The target is a DUF3368 domain-containing protein from Bacteroidota. Its site is formed mainly by helices and their adjoining loops, where aliphatic and aromatic side chains lie among lysines and other polar residues.

Target sequence: MQKIIISDTSCLILFNKIQQLDLLHNLFGEIIITPEIETEYLLHLPSWIKVQKHRNINYNKILQFTLDPGEASAIALALEYKNCLLIVDDNKARKASEQLNIEYLGSLGLLIKAKELKKIRHVKPYLDLILKTDFRITDELISFVLKTVGEN

The starting design is a helical minibinder of 93 residues: QKKSGEKIIMFMEYAADVLEDLIEIIKKLKEKGKSKDDVKFLMELFERFIPFLKSIVEKLLEALIDDDKEKEEIAEMFAEMLEEALEEYKKVQ

The two are predicted to dock like this:
Amino acid sequence: MQKIIISDTSCLILFNKIQQLDLLHNLFGEIIITPEIETEYLLHLPSWIKVQKHRNINYNKILQFTLDPGEASAIALALEYKNCLLIVDDNKARKASEQLNIEYLGSLGLLIKAKELKKIRHVKPYLDLILKTDFRITDELISFVLKTVGEN
Amino acid sequence: QKKSGEKIIMFMEYAADVLEDLIEIIKKLKEKGKSKDDVKFLMELFERFIPFLKSIVEKLLEALIDDDKEKEEIAEMFAEMLEEALEEYKKVQ
């Protein structure tokens, strides 16, 4: 059964800023976002990013007590799939995903996966691009990522 | 003060609605005699949702309610809601 990939707003903005949105396409093929995330993103969506609303149960009413609307909607959609990967960077959204047994990955973990799958040769150039944005990464996390992929 | 308790009660009402909707979908899938994997998935989700809801109520009570007696009353209301949902859940198992 094909794995469904759902993304939050922050990952799309980051990869658009570094002009590497196509890397997400190469890694995952089709990516799904919610109408709430589409509204937050405000930028051009390529055809391989699809918009889908959750259908059966309105988990949003519960999730929005602790999460922002985009994140709540993404998790709500993820709960409708048996085999899903959720791309989220926010700590509260990651904690909720863990509690609900939703497989998740962050933007930096995505780069590690891209190298593991041989979609990129090196992670460091992408980290250098990210560091020129307003996305914040600690020196400790940078060192951890580079060590993990053997680029220290 | 009173609005803080109302917020938690509204959360509990939404939680009850979600649990009821899950039970109804499980019941319908079982009546059709199809999709054993879907039934198993939803039953596991229902069971994971219980501690998730408890975690949220605990955080909301700690953050919004200072009075110990009010915390106990709301916690008892939540426990009753969960007990009723679990009783209905047992009927569809």
């Amino acid at each position: 059964m094909q794995k469904i990939i759902i993304s939050d707003t922050s990952c799309l903005i980051l990869f658009n800023k570094i002009q590497q949105l196509d890397l997400l396409h190469n890694l995952f093929g089709e990516i799904i976002i919610t109408p709430e995330i589409e509204t937050e993103y405000l930028l051009h969506l390529p055809s391989w990013i699809k918009v889908q609303k959750h259908r059966n149960i309105n988990y949003n009413k519960i999730l929005q007590f602790t999460l922002d609307p985009g994140e709540a909607s993404a998790i709500a959609l993820a709960l409708e799939y048996k085999n899903c990967l959720l791309i989220v960077d926010d700590n509260k959204a990651r904690k909720a995903s863990e509690q609900l047994n939703i497989e998740y990955l962050g933007s930096l973990g995505l780069l590690i996966k891209a190298k593991e799958l041989k979609k990129i040769r090196h992670v460091k150039p992408y980290l250098d691009l990210i560091l020129k944005t307003d996305f914040r990464i600690t020196d400790e996390l940078i060192s951890f990522v580079l060590k993990t992929v053997g680029e220290n | 003060q009173k609005k803080s308790g109302e917020k938690i009660i509204m959360f509990m009402e939404y939680a009850a609605d979600v649990l009821e909707d899950l039970i109804e979908i499980i019941k319908k899938l079982k009546e059709k005699g199809k999709s054993k994997d879907d039934v198993k998935f939803l039953m596991e989700l229902f069971e994971r949702f219980i501690p998730f809801l408890k975690s949220i109520v605990e955080k909301l009570l700690e953050a919004l309610i200072d009075d110990d007696k009010e915390k106990e009353e709301i916690a008892e209301m939540f426990a009753e809601m969960l007990e009723e949902a679990l009783e209905e859940y047992k009927k569809v198992q």

All structures and binding effects described here are predicted by computation, and none has been measured. Each design is made from the best one so far, called the parent, and compared with it.

The substitution V18G, in binder helix 1, is expected to hurt binding greatly. Val18 rests against target Ile57, Tyr59 and Ile62, whereas glycine only grazes Asn58 and Tyr59. Binder Asp21 gains a hydrogen bond to target Asn58, but binder Asp21, Leu22 and Ile25 all leave target Ile57. Removing the side chain probably costs hydrophobic packing and loosens the helix.

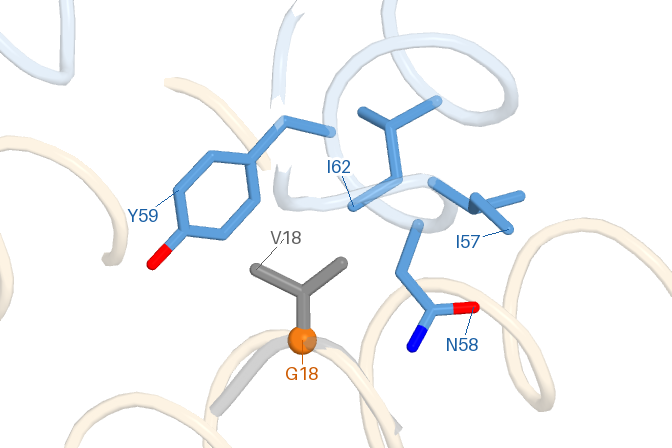
V18G beside target Ile57, Asn58, Tyr59 and Ile62, with the old side chain gray, the new residue orange and the target's residues blue. Throughout, dashed lines are the polar contacts of just the one model drawn; a bond that most other predictions lack is treated as absent in the text.

Combining V18K with F52I, in helix 2, is expected to hurt severely. The binder cannot be placed reliably, so its new contacts are unknown. Lysine brings a charge to valine's hydrophobic setting, and isoleucine may not span target Leu63, Ala96, Gln99 and Leu100 as Phe52 does. Either could be responsible.

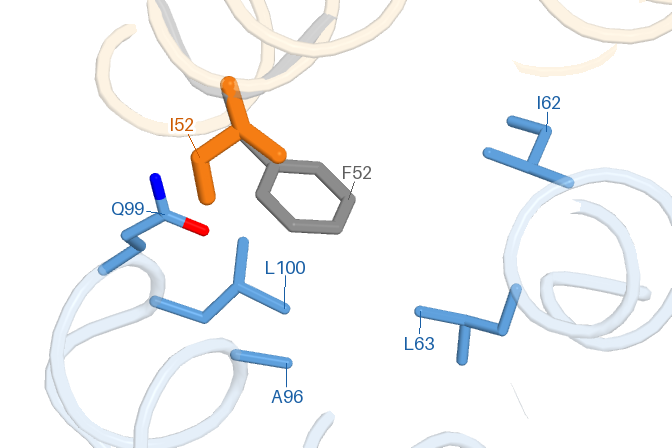
F52I, laid onto the parent's pose, with target Ile62, Leu63, Ala96, Gln99 and Leu100.

L53F, in helix 2, is expected to hurt substantially. Both side chains contact target Ile62. With the ring present, binder Phe49 reaches target Leu79, but binder Val18 and Asp21 part from target Ile62 and Ile57, respectively. The added bulk may push helix 1 off its seat.

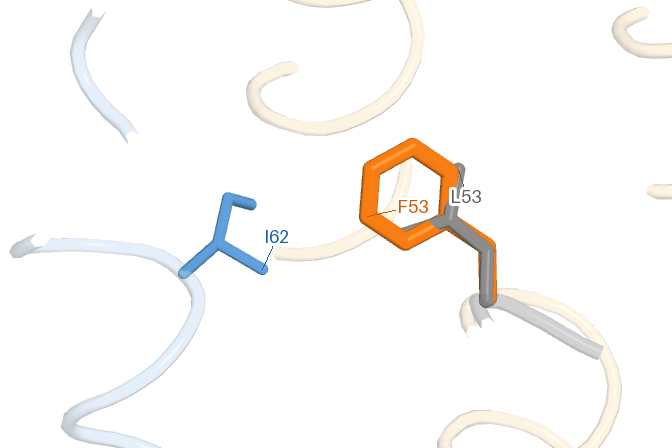
L53F next to target Ile62.

Together, the helix 2 substitutions F41W and R48N are expected to help. Trp41 keeps phenylalanine's contacts with target Tyr81 and Lys82 and extends to Glu80. Arg48 hydrogen-bonds to the backbone of target Leu100 and lies against Asn101, while the shorter Asn48 only brushes that region. The broader indole ring plausibly outweighs the lost bond, although neither substitution is tested alone. This design becomes the parent.

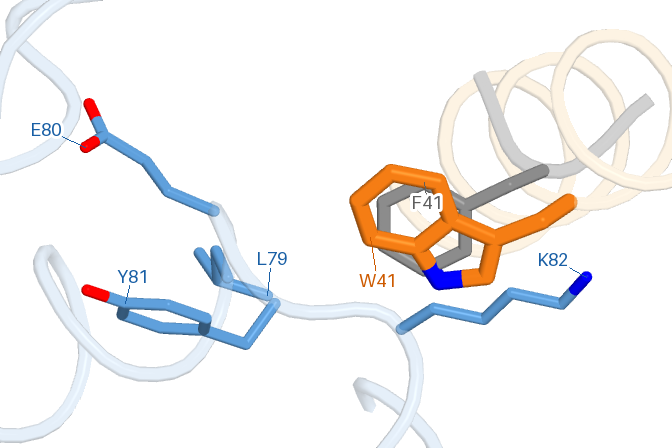
F41W with target Leu79, Glu80, Tyr81 and Lys82.

A design carrying V18Y and N48D is expected to hurt binding badly. It yields no dependable arrangement of the complex. Tyrosine may be too large for the space valine fills beside target Tyr59 and Ile62, and aspartate adds a negative charge near target Gln99, Leu100 and Asn101. The pair does not separate these possibilities.

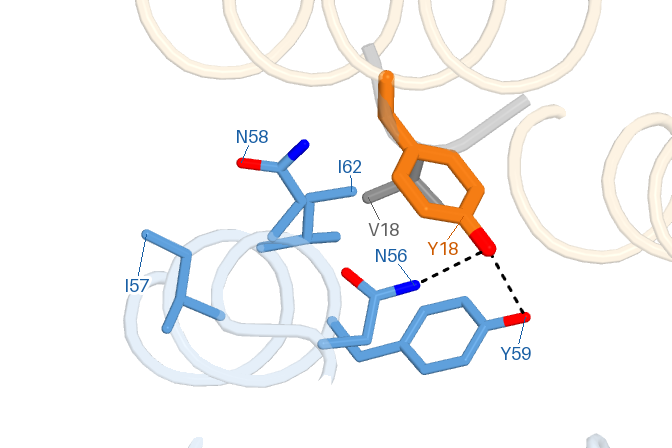
V18Y among target Asn56, Ile57, Asn58, Tyr59 and Ile62.

E76R, in helix 3, is expected to make little difference. Neither glutamate nor arginine holds a lasting contact with the target, which is probably why a charge reversal is tolerated. The parent keeps Glu76.

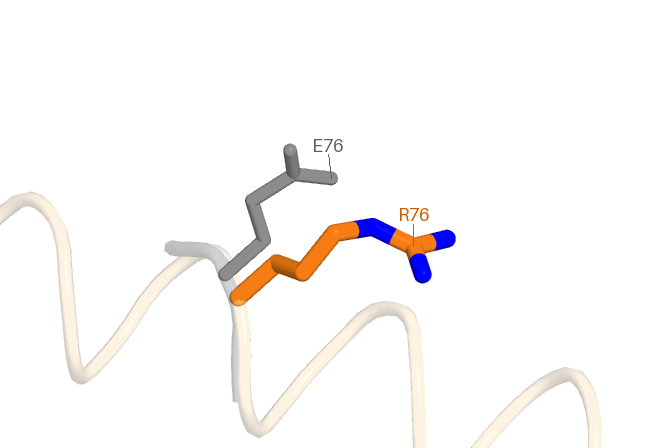
E76R, with no target residue near enough to be drawn.

In helix 1, A15G is expected to hurt. Alanine and glycine both make only marginal contact with target Ile62, so the contacts do not explain the result. Glycine's flexibility may destabilize the helix that presents binder Phe11, Tyr14 and Val18.

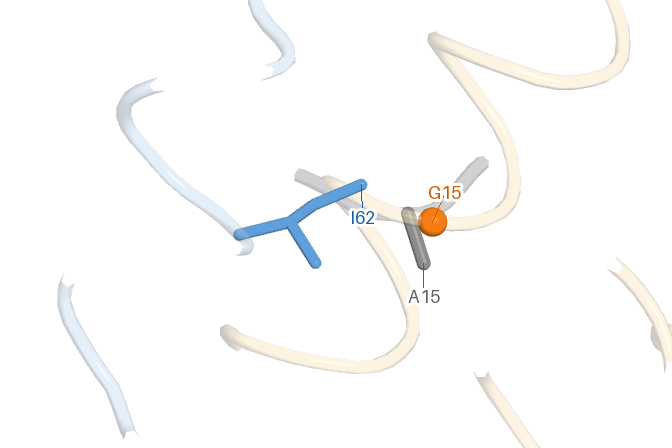
A15G near target Ile62.

Pairing K7I, in helix 1, with F52N is expected to hurt greatly. The binder's position on the target becomes uncertain. In the parent, Lys7 lies against target Phe65, and Phe52 covers the largely nonpolar patch around target Leu63, Ala96 and Leu100. A small polar amide seems a poor replacement for that ring, though K7I may contribute too.

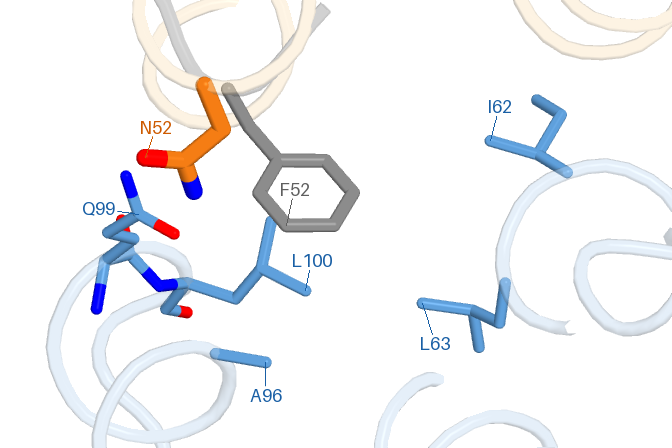
F52N, superimposed on the parent's pose, with target Ile62, Leu63, Ala96, Gln99 and Leu100.

A15M with L22I, both in helix 1, is expected to hurt markedly. Met15 engages target Ile62 more fully than alanine, and Ile22 keeps leucine's contact with target Ile57. However, target Phe65 trades binder Lys7 and Tyr14 for binder Ile56 and Leu60, and binder Ser55 loses its hydrogen bond to target Gln99. Methionine's length or isoleucine's branching may shift the helices, so a closer local contact need not improve the whole interface.

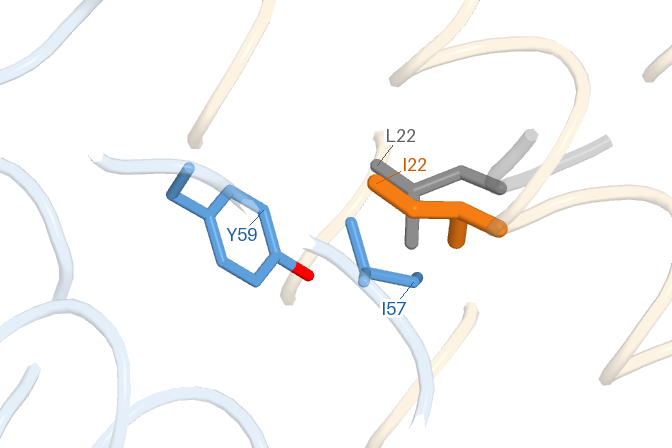
L22I alongside target Ile57 and Tyr59.

Y14F in helix 1 and I56Q in helix 2 are jointly expected to hurt. Phe14 retains tyrosine's contacts with target Lys61 and Phe65 and adds Ile62, while Gln56 replaces packing against target Thr66 with a hydrogen bond. That bond may not repay the cost of taking an amide out of water, but the loss of the tyrosine hydroxyl could also matter.

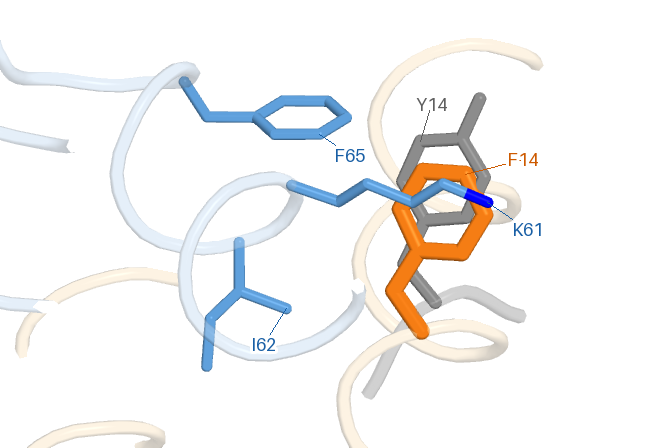
Y14F with target Lys61, Ile62 and Phe65.

The helix 1 pair K7R and F11V is expected to hurt severely. Arg7 only skims target Phe65, where lysine packs, and Val11 keeps Phe65 but lacks phenylalanine's reach to target Ile62. Nearby contacts rearrange: binder Tyr14 picks up target Ile62, while binder Val18 moves from target Ile57 and Ile62 to Asn58. Thinner coverage of this hydrophobic surface is a possible cause.

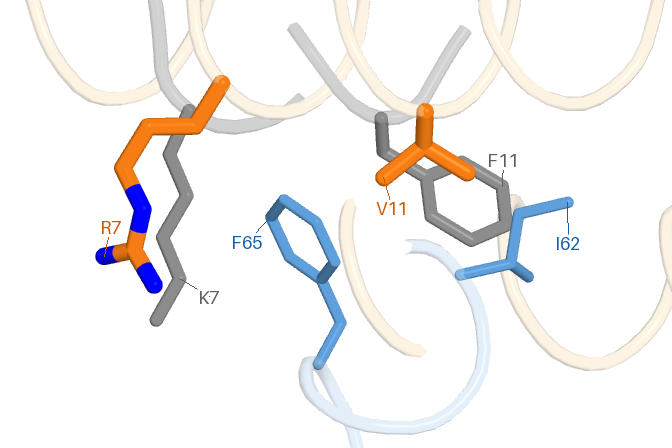
F11V and K7R with target Ile62 and Phe65.

K7G is expected neither to help nor to hurt appreciably. Glycine gives up most of lysine's contact with target Phe65, suggesting that this contact, near the start of the binder's helix, contributes little. Lys7 stays in the parent.

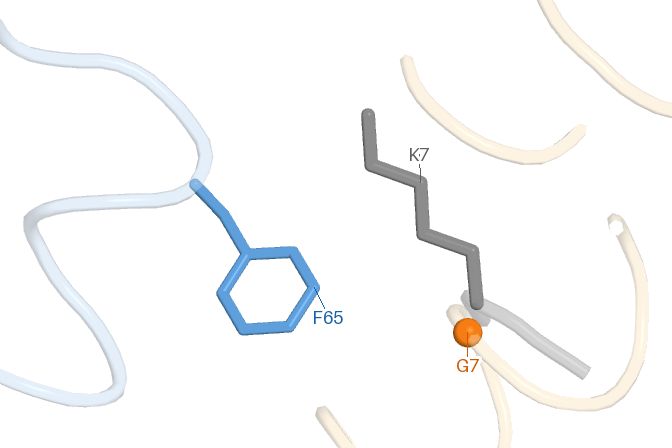
K7G near target Phe65.

On its own, N48D is expected to hurt greatly. Asn48 makes only glancing contact with target Gln99, Leu100 and Asn101, yet the similarly sized aspartate leaves the binder without a reliable placement. Since arginine and asparagine are both accommodated, negative charge is the likely problem, perhaps through repulsion from target backbone carbonyls. This substitution could also account for the result with V18Y and N48D, leaving tyrosine's effect unresolved.

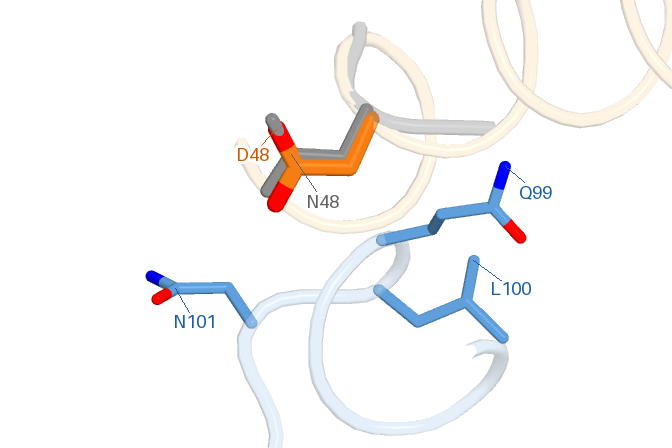
N48D, laid onto the parent's pose, with target Gln99, Leu100 and Asn101.

F11L is expected to leave binding about the same. Leu11 holds target Phe65 and releases Ile62, while binder Tyr14 and Leu60 gain contacts with target Ile62 and Phe65, respectively. The shifts resemble those in the design with K7R and F11V, so contacts alone hardly explain the different outcomes. Leucine's greater size and helix preference may matter, or Arg7 may have been harmful there. Phe11 is retained.

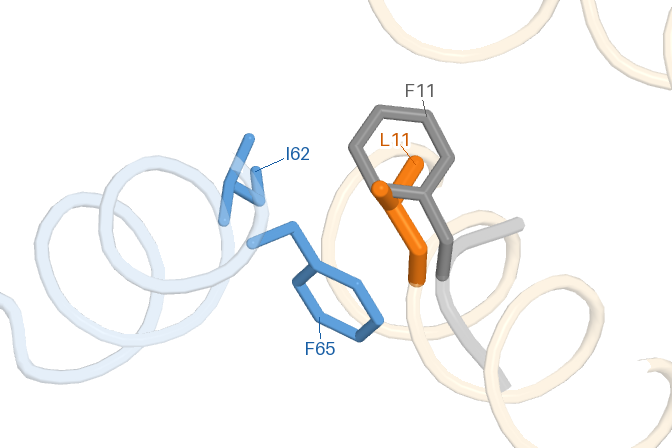
F11L beside target Ile62 and Phe65.

Y14V is expected to help. Valine keeps tyrosine's contact with target Lys61 and exchanges Phe65 for Ile62. Binder Val18, Asp21 and Leu22 leave target Ile57, but Val18 now meets target Asn58, and Asp21 hydrogen-bonds to target Asn56 and Asn58. The smaller side chain appears to let helix 1 settle where its carboxylate can pair with these amides. This design is the new parent.

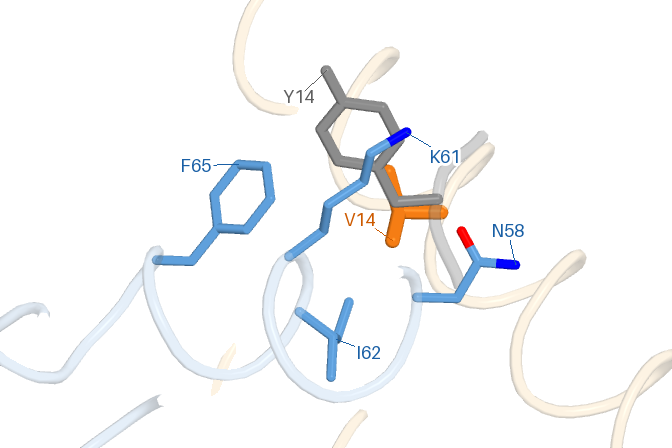
Y14V with target Asn58, Lys61, Ile62 and Phe65.

Little change is expected from M10E in helix 1 combined with K59Y in helix 2. Glu10 lies against target Phe65, which methionine scarcely reaches. Tyr59 removes a positive charge close to target Lys95 but finds no stable partner. These apparent gains may be small, or offset by placing a carboxylate against a nonpolar ring. Neither substitution is kept.

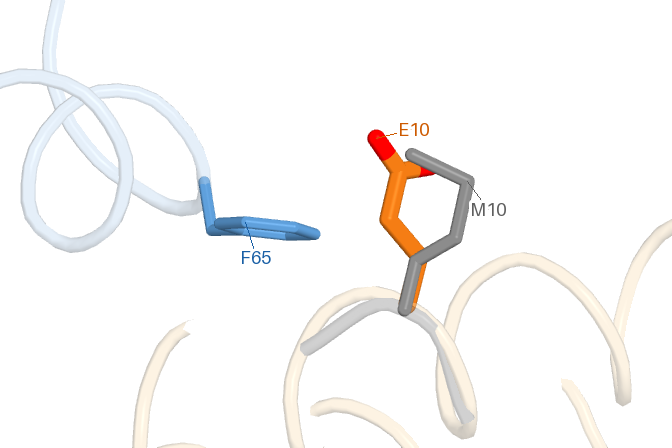
M10E next to target Phe65.

F49L with K59F, both in helix 2, is expected to hurt. Phe49 bridges target Tyr59, Leu79 and Leu100, whereas leucine reaches only Leu100. Binder Phe59 removes the like-charge pairing and contacts target Thr66, but binder Asp21 loses its hydrogen bonds and binder Leu45 leaves target Leu79. Reduced packing at position 49 is a plausible cause, although it is not isolated.

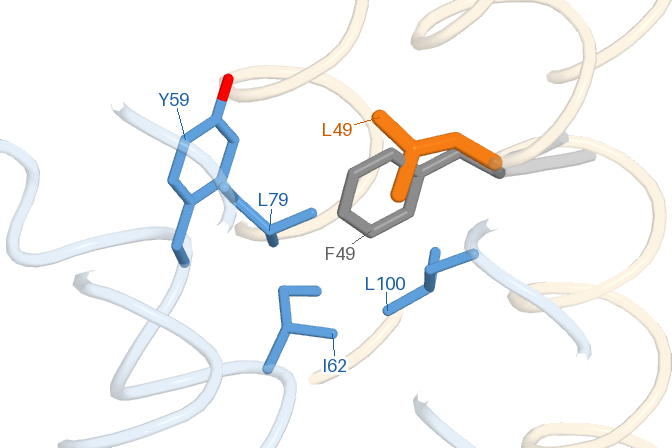
F49L among target Tyr59, Ile62, Leu79 and Leu100.

The best design overall carries Y14V, F41W and R48N, and is predicted to bind far better than the start, with a confidently modelled interface.

Final sequence: QKKSGEKIIMFMEVAADVLEDLIEIIKKLKEKGKSKDDVKWLMELFENFIPFLKSIVEKLLEALIDDDKEKEEIAEMFAEMLEEALEEYKKVQ

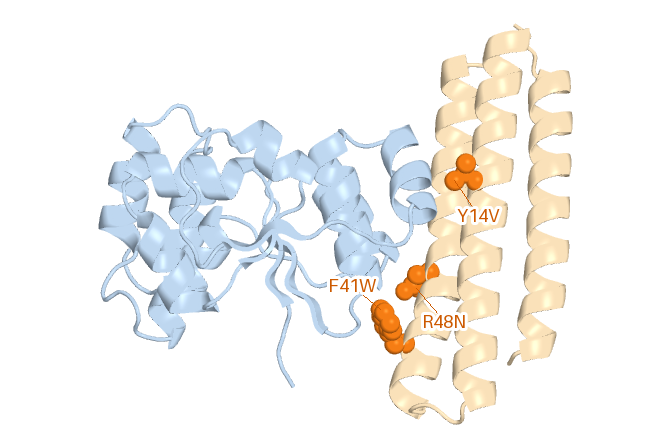
The final complex, with the target pale blue, the binder pale orange and the side chains changed by Y14V, F41W and R48N as orange spheres.

The predictions favor a binder whose first two helices cover the target's hydrophobic surface with closely fitted side chains. On helix 1, they favor phenylalanine or leucine at position 11 against target Phe65, compact valines at 14 and 18 around target Ile62, and Asp21 facing target Asn56 and Asn58. On helix 2, the favored design has aromatic rings at 49 and 52 around target Leu100, and aliphatic Leu53 and Ile56 against target Ile62 and Thr66. It also combines Trp41, lying across target Glu80 to Lys82, with neutral Asn48, and keeps a salt bridge from binder Asp38 to target Lys82.

Binder positions 7 and 76 tolerate glycine and arginine, respectively. The predictions most clearly disfavor glycine at 15 or 18, phenylalanine at 53 and aspartate at 48. Less directly, because the evidence comes from paired substitutions, they argue against valine at 11, lysine at 18, glutamine at 56 and giving up the aromatic rings at 49 and 52.